The target is UPF0102 protein UX98_C0014G0012, from the Parcubacteria group: MWWGKDPILPDWNSRKAVGQWGEEVAALYLKNKGYIIVARHWTHRIGELDIVTRGKDGRIIFVEVKTRTSNRFGSPEDAIGPWKQERLRRTANVYMLKNRLQDVPYQIDSVAVIYDYALKQTTIRHLENVINADR

The starting binder is a 116-residue nanobody: EVKLVESGGGLVQPGGSLRLSCAASGSISSFDSMGWYRQTPGKQRDLVADISSGGSTKYGDSVKGRFTISRDNTKNTVYLQMNSLKPEDTAVYYCYGKILGFIYYWGQGTQVTVSS

Co-folded model of the target and the binder:
């Protein structure tokens, strides 16, 4: 199937479909930014990683994707809560260990994919390096 | 982080002119298109003007012939020359940049008021 510039909009009543759509949009955005997608939906007993990328400098960039809809301009991005931050940090460390990347720097970014119903437009907010490394 | 910053808004008399600027900074190297929407209280945002990286332009029906959009691709900057301003042009003007044909980045808006 043709995957052009505009991914097919999801069933907005299905949280699963909305999440999948948001992740697909995020992946297209990250590729356009020049990142290489190395894994999606990476799952381990301790947690999940939405998108794993490699930047141009060889850094691993873990991307947490949030998908939202809005009928109003200016909705703020939600911060990643402390328990989620710790889980992401631990899961990222496991990924790095299992892939023998212990000496490679990494960061965790947040990408919010926001669909505005009134304008029928998609907005991206990408916050880089939003989770401080432990210690 | 991508930021879009508008400038050039203000108060002007009917028949007057204003020039808006919008400069993009941050980790985006270029946009497929840039432009403006405007919003009056209680209404949805309406397209004012769009210009592609190749120079193709689109205008809202109410501003054709009066407004001119132009672009400096080397600075990721877009300009809107607004001539023959009318009270109905009073609005908050929002700059945008677009990638992949559908992903928008928005500025915070600049007020344009046309009043005697």
């Amino acid at each position: 199937m043709w995957w052009g510039k505009d991914p097919i909009l999801p069933d907005w009543n299905s949280r699963k479909a909305v999440g999948q759509w948001g992740e697909e949009v995020a992946a297209l955005y990250l590729k356009n930014k020049g990142y290489i997608i190395v894994a999606r939906h990476w799952t381990h007993r301790i947690g999940e990683l939405d998108i794993v990328t490699r930047g141009k400098d060889g850094r691993i960039i873990f991307v947490e994707v949030k998908t939202r809809t809005s009928n109003r301009f200016g909705s703020p991005e939600d911060a990643i809560g402390p328990w989620k931050q710790e889980r992401l940090r631990r899961t990222a460390n496991v990924y790095m260990l299992k892939n023998r990347l212990q000496d490679v720097p990494y960061q965790i970014d947040s990408v919010a994919v926001i669909y505005d119903y009134a304008l029928k437009q998609t907005t991206i907010r990408h916050l880089e390096n939003v989770i401080n490394a432990d210690r | 982080e991508v930021k879009l910053v508008e400038s050039g808004g203000g108060l002007v008399q009917p028949g007057g002119s204003l020039r808006l600027s919008c400069a993009a900074s941050g980790s985006i190297s270029s946009f497929d298109s840039m432009g403006w929407y405007r919003q009056t209280p209680g209404k949805q945002r309406d397209l004012v003007a769009d210009i592609s990286s190749g120079g193709s332009t689109k205008y809202g029906d109410s501003v054709k012939g009066r407004f001119t959009i132009s672009r400096d691709n080397t600075k990721n900057t877009v300009y809107l020359q607004m001539n023959s301003l009318k009270p109905e042009d009073t609005a908050v003007y929002y700059c945008y940049g677009k990638i992949l044909g559908f992903i928008y980045y928005w500025g915070q808006g600049t007020q344009v008021t046309v009043s005697s």

The site combines a target helix (V25, L28, Y29, N32, K33), a strand running from Q121 to L127, and loop residues such as P7 and F73. The binder meets it mainly through its CDR3 loop, helped by CDR1 and the framework. Numbering is sequential along each chain and follows no antibody scheme.

Every structure here, and every effect of a mutation, comes from computation rather than measurement. Each candidate is made from and compared with the reference, the best design so far.

Binder S27, in CDR1, hydrogen-bonds to target K33. In your opinion, does S27T push the predicted affinity up or down?

Result: Neither direction, it seems, and the starting design remains the reference. T27 keeps the bond, probably because threonine also carries a hydroxyl, and binder W106 adds a hydrogen bond to target T123.

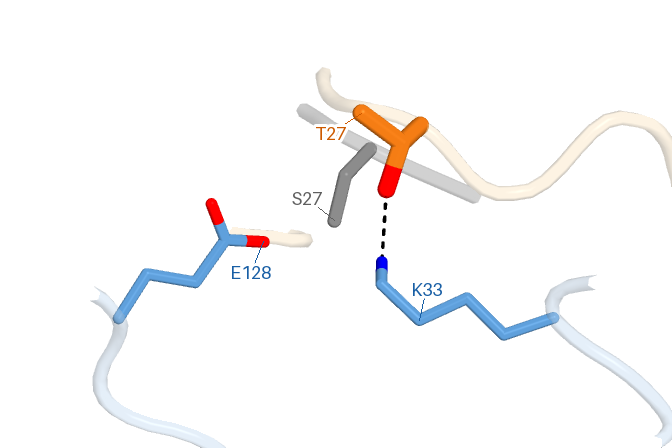
S27T, with the old side chain in gray, the new one in orange, and target K33 and E128 in blue. Throughout, dashed lines are the polar contacts of just the one model drawn; the discussion ignores those that don't recur across predictions.

In CDR3, binder I103 rests against target V25 and I124, bridging helix and strand. With I103T, does the modelled binder become less sticky?

Result: Yes, far less sticky in the prediction. No reliable pose emerges. Threonine is likely too small and polar for this greasy patch.

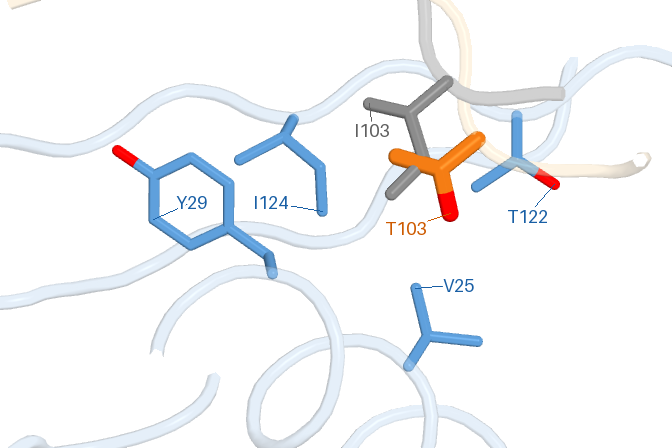
I103T beside target V25, Y29, T122 and I124.

I103H puts a ring in place of that same isoleucine on target V25 and I124. Is predicted binding gained or reduced?

Result: Greatly reduced. This candidate cannot be placed with confidence either. Since a smaller and a larger polar residue both fail, the position seems to need a well-fitted hydrocarbon.

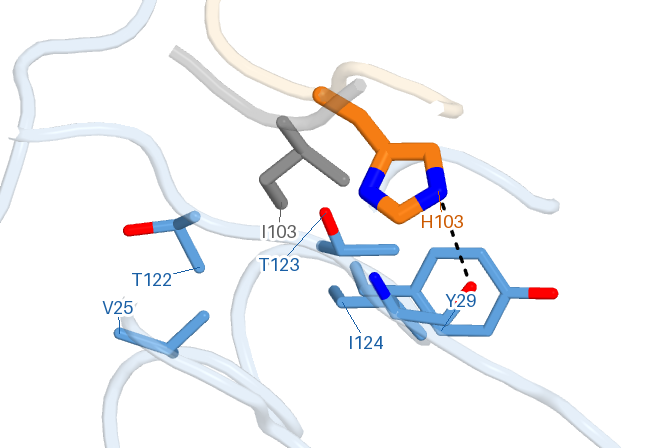
I103H among target V25, Y29 and T122 to I124.

Binder Y104, in CDR3, lies against target Q121 and hydrogen-bonds to it, while its backbone pairs with that of target T122. How does Y104R change binding?

Result: It erodes predicted binding. The pose is uncertain, but a flexible, charged chain may be a poor substitute for a flat ring.

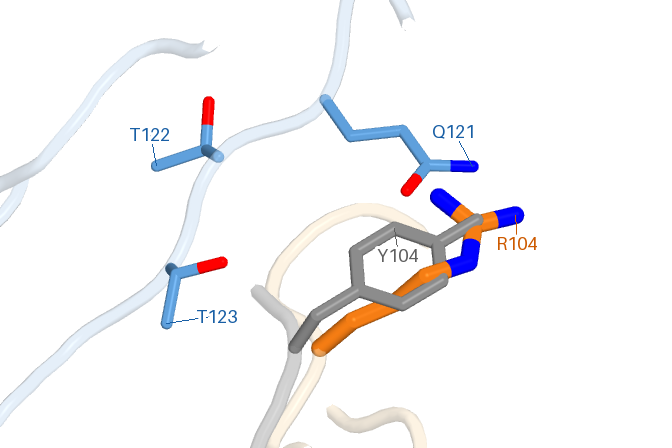
Y104R along target Q121, T122 and T123.

Binder F102, also in CDR3, nestles among target D6, P7, V25 and T122. Would you expect F102L to move the computed affinity up or down?

Result: Down, by a lot. No dependable arrangement is found. Leucine is hydrophobic too, so the size or shape of the ring probably matters.

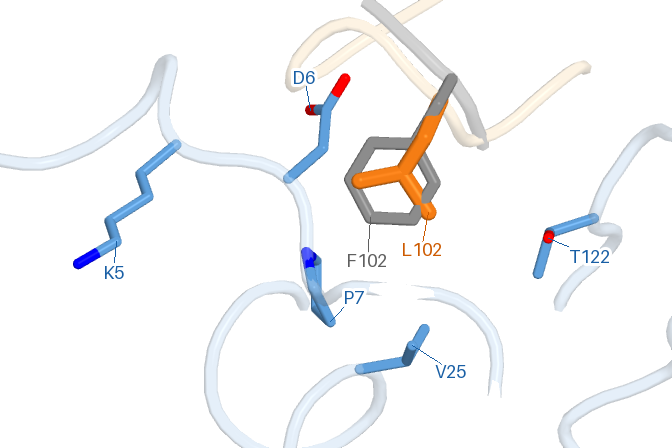
F102L with target K5, D6, P7, V25 and T122.

Binder I99 leans from CDR3 onto target Y29. Does I99G make the binder less sticky?

Result: Yes, it is predicted to be much less sticky. The complex has no convincing pose. Glycine removes the side chain that covers Y29 and may also loosen the loop.

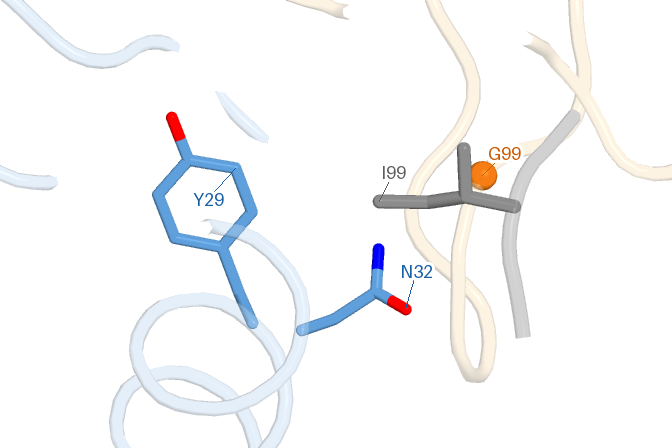
I99G, laid onto the earlier design's pose, near target Y29 and N32.

Binder G101, in CDR3, only grazes target D6. Is binding gained or reduced with G101N?

Result: Neither; predicted binding is about unchanged, and the reference stays. N101 brushes target K5, while binder Y105 and W106 pick up contacts with target Y29 and T123, respectively. Position 101 appears to have room for a side chain but little use for this one.

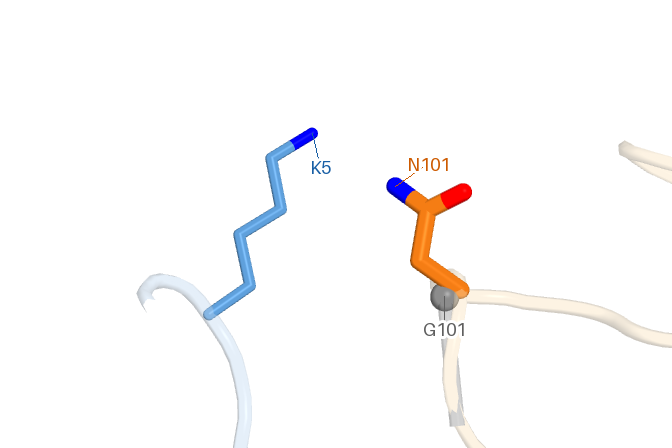
G101N next to target K5.

Binder L100, in CDR3, sits on L28 and N32 of the target helix. What does L100Y do to binding?

Result: It boosts predicted binding, and this candidate becomes the reference. Y100 keeps both partners, binder I99 now reaches target N32, and binder F102 trades target D6 for W2 and L28. The broad ring may cover the helix better and help seat its neighbours.

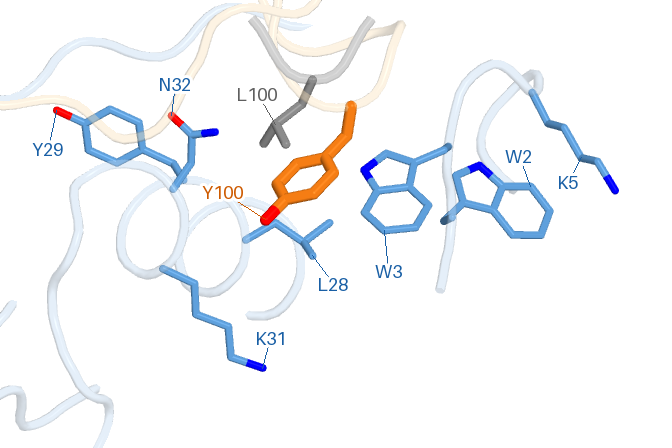
L100Y with target residues including W2, L28, Y29 and N32.

In this reference, binder I99 touches target N32. Which way do you think I99A pushes the predicted affinity?

Result: Sharply down. A99 makes no lasting contact and the pose shifts. Binder Y100 leaves target L28 and binder I103 leaves V25 and L28, although the backbone of binder Y104 gains a bond to target T123. Together with I99G, this suggests that bulk at position 99 holds CDR3 against the helix.

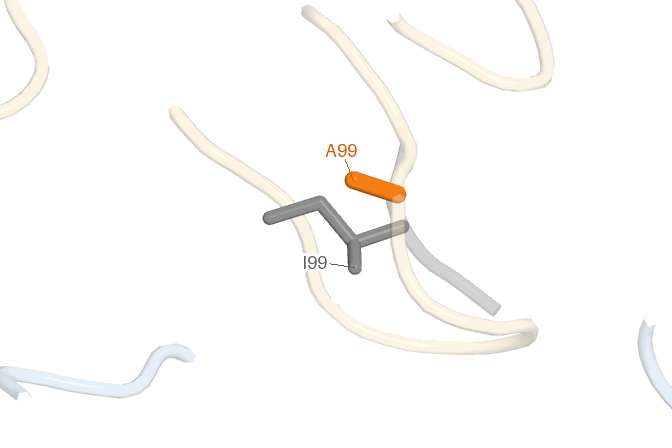
I99A, with the old binder laid onto the new pose and no target residue near enough to draw.

Back in CDR1, binder S27 now only skims target K33 and K56. With S27N, does the binder become less sticky?

Result: No, it is predicted to become stickier, and S27N joins L100Y in the reference. The N27 backbone hydrogen-bonds to K33, and binder Y105 bonds to the backbone of target H126. Binder F102 lets go of target W2, and binder I103 of target L28. Because the K33 bond uses the backbone, asparagine may act through loop shape in a way threonine does not.

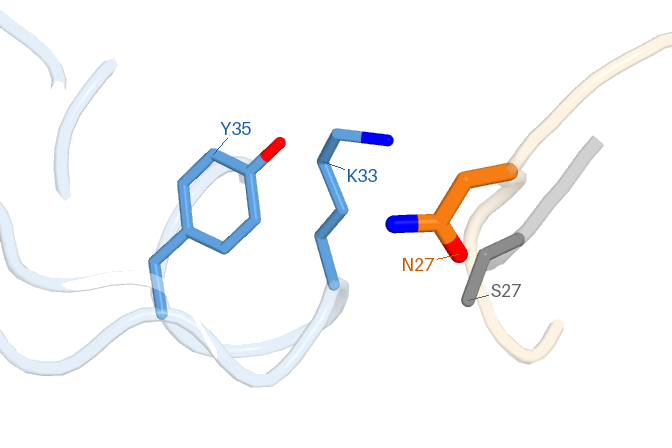
S27N near target K33 and Y35, with the old binder laid onto the new pose.

Binder F102 now contacts target D6, P7, L28 and T122. Is computed binding gained or reduced with F102S?

Result: Heavily reduced. No trustworthy pose remains. Small, polar serine presumably leaves the ring's space empty, consistent with the loss from leucine.

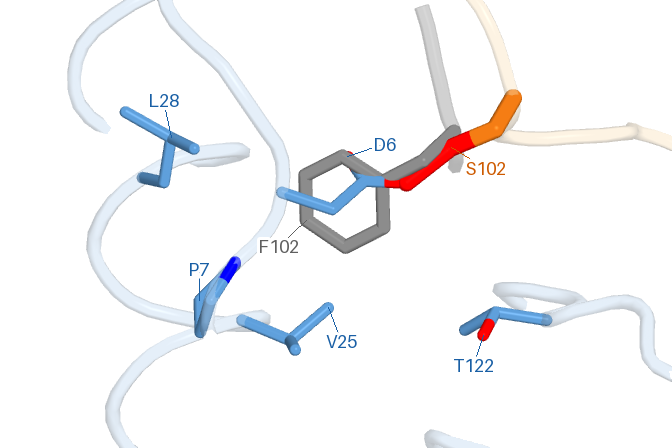
F102S amid target D6, P7, V25, L28 and T122.

Binder Y104 rests on target Q121, and its backbone now pairs with target T122 and I124. How does Y104L alter binding?

Result: It severely erodes predicted binding. L104 keeps those contacts, so they do not explain the drop. Elsewhere, binder Y37 loses its bond to Q121 and binder Y105 loses its hold on target I124 and H126, while new contacts form with target N32 and L119. The ring may help organize the surrounding interface.

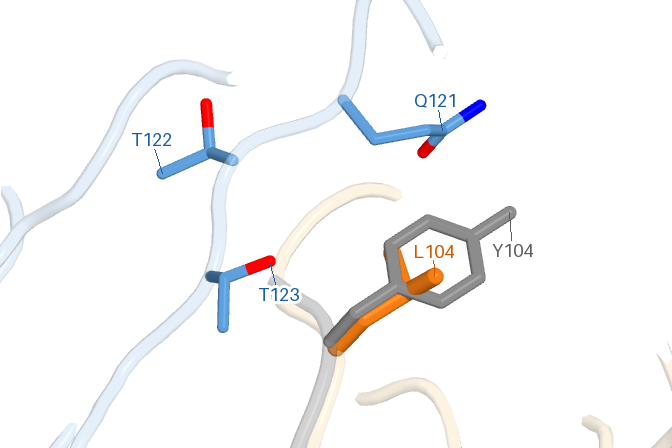
Y104L against target Q121, T122 and T123.

Binder S30, in CDR1, hydrogen-bonds through its backbone to target N32. Does S30L send the modelled affinity up or down?

Result: Down. L30 hardly reaches N32, and the bonds from binder N27 to target K33 and from binder Y105 to target H126 disappear, though binder E1 meets target E128. A bulky, oily residue may nudge CDR1 out of position.

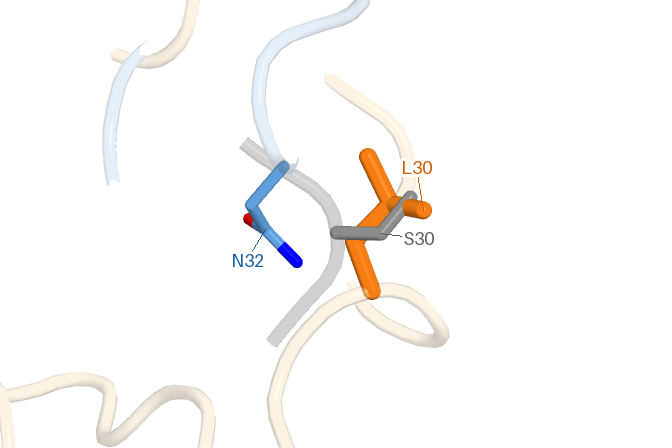
S30L beside target N32.

Y104F removes the hydroxyl from the binder ring that lies on target Q121. Is this candidate less sticky?

Result: No, it is predicted to be about equally sticky, and the reference keeps tyrosine. F104 preserves the Q121 contact and the backbone pairing, and binder F102 regains target W2. Set beside leucine and arginine, this points to the aromatic ring as the important part.

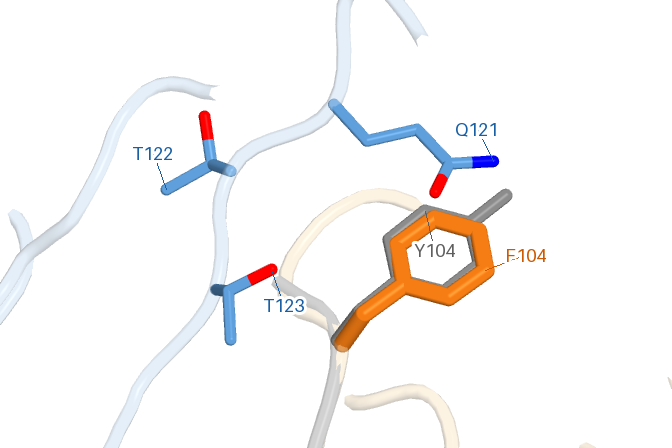
Y104F alongside target Q121, T122 and T123.

Binder S29, in CDR1, hydrogen-bonds to target N32. With S29R, is predicted binding gained or reduced?

Result: Reduced. R29 lies against N32 and bonds to it backbone to backbone. Binder E1 touches target E128, but binder Y105 loses its bond to target H126. The contacts give no clear cause; a positive charge near target K31 and K33 may be unwelcome.

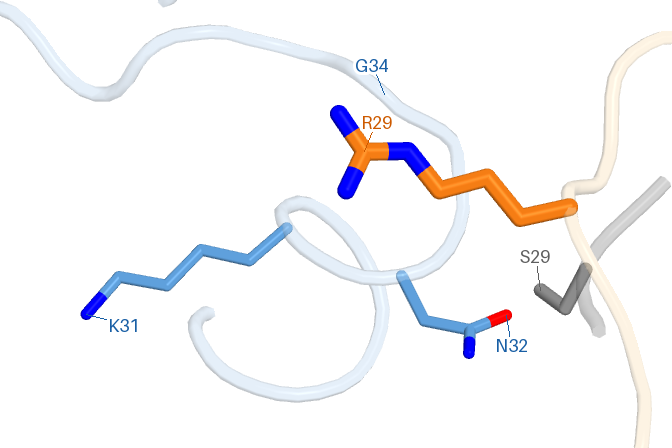
S29R near target K31, N32 and G34, with the old binder laid onto the new pose.

Binder Y105, at the end of CDR3, touches target Y29, I124 and R125 and hydrogen-bonds to the backbone of H126. How does Y105I change binding?

Result: It boosts predicted binding, and the mutation is carried into the reference. I105 keeps only the Y29 contact, but binder V2 now pairs backbone to backbone with target H126. The smaller side chain may let the binder's N terminus approach the strand.

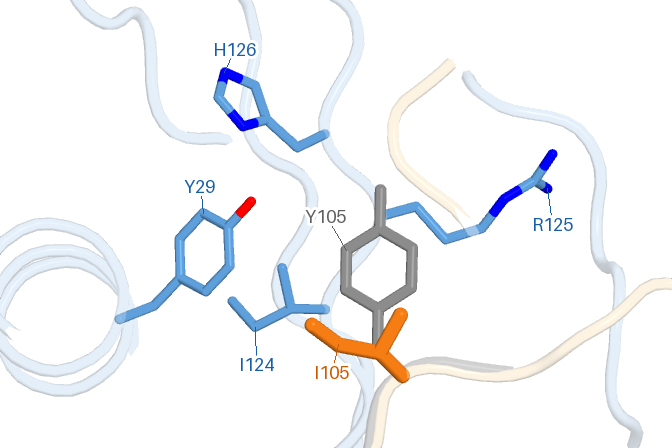
Y105I with target Y29, I124, R125 and H126.

In this reference, binder Y104 both touches and hydrogen-bonds to target Q121, still pairing with T122 and I124. Would you say Y104R pushes the predicted affinity up or down here?

Result: Far down. R104 retains the packing and backbone pairing but lacks the Q121 hydrogen bond. Binder Y94 gains a contact with target F73, and binder F102 with target T122. Since phenylalanine is tolerated in the previous reference, the missing ring is a likelier cause than the missing bond.

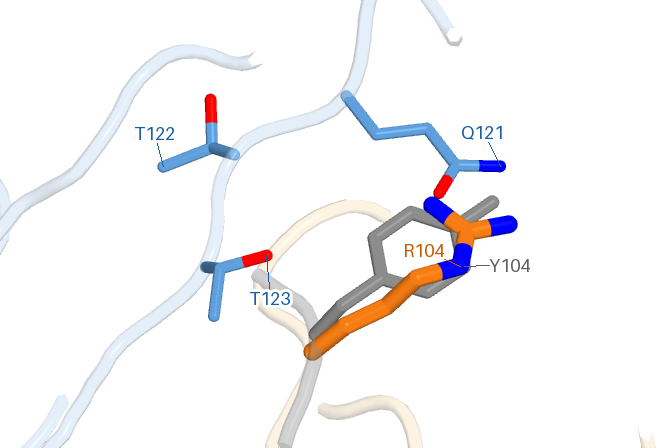
Y104R shown with target Q121, T122 and T123.

Binder Y100 covers target L28 and N32. With Y100E, does the binder become less sticky?

Result: Yes, less sticky as modelled. E100 makes only glancing contact with either residue, while binder F102 picks up target T122. A charged carboxylate probably suits L28 less well than leucine or tyrosine does.

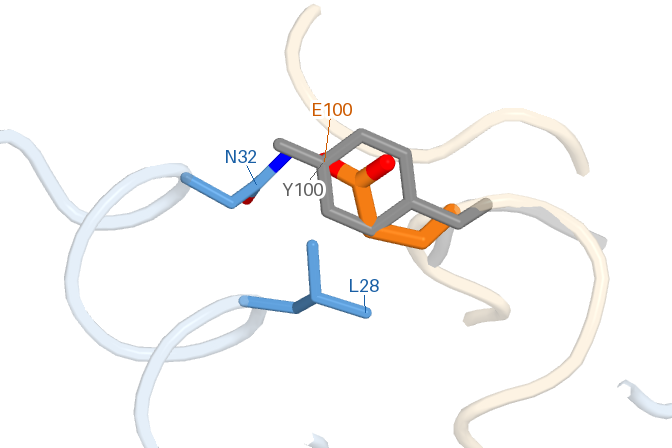
Y100E facing target L28 and N32.

The best design carries S27N, L100Y and Y105I. It is predicted to bind far better than the start, and its interface is modelled with confidence.

Its sequence is: EVKLVESGGGLVQPGGSLRLSCAASGNISSFDSMGWYRQTPGKQRDLVADISSGGSTKYGDSVKGRFTISRDNTKNTVYLQMNSLKPEDTAVYYCYGKIYGFIYIWGQGTQVTVSS

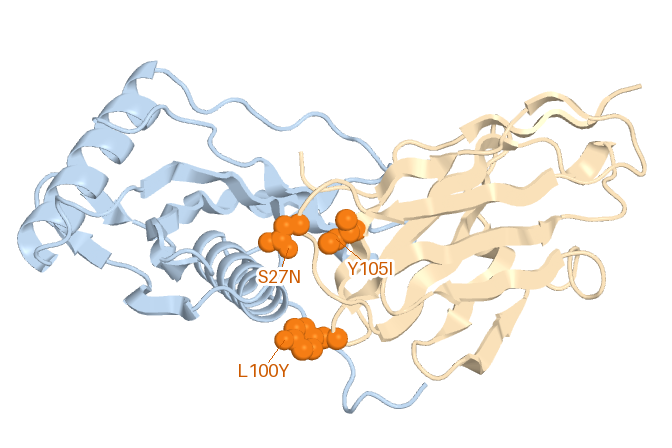
The whole final complex, with the target in pale blue, the binder in pale orange, and the side chains changed by S27N, L100Y and Y105I as orange spheres.

For this target, the predictions favor a hydrophobic CDR3 that covers the helix and pairs with the strand. On the helix side, they favor a bulky residue such as isoleucine at binder position 99 against target Y29 and N32, and tyrosine at 100 over L28 and N32. Phenylalanine at 102 fits among target P7, V25 and L28, and isoleucine at 103 spans V25 and I124. On the strand side, they favor tyrosine or phenylalanine at 104, with its ring on target Q121 and its backbone bonded to T122 and I124. Isoleucine is preferred to tyrosine at 105, perhaps because it lets binder V2 pair with target H126.

In CDR1, the predictions favor asparagine at 27 and the original serines at 29 and 30, near target N32 and K33. They argue against putting arginine at 29 or leucine at 30, shrinking 99 or 102, making 103 polar, placing an acidic residue at 100, or giving up the ring at 104.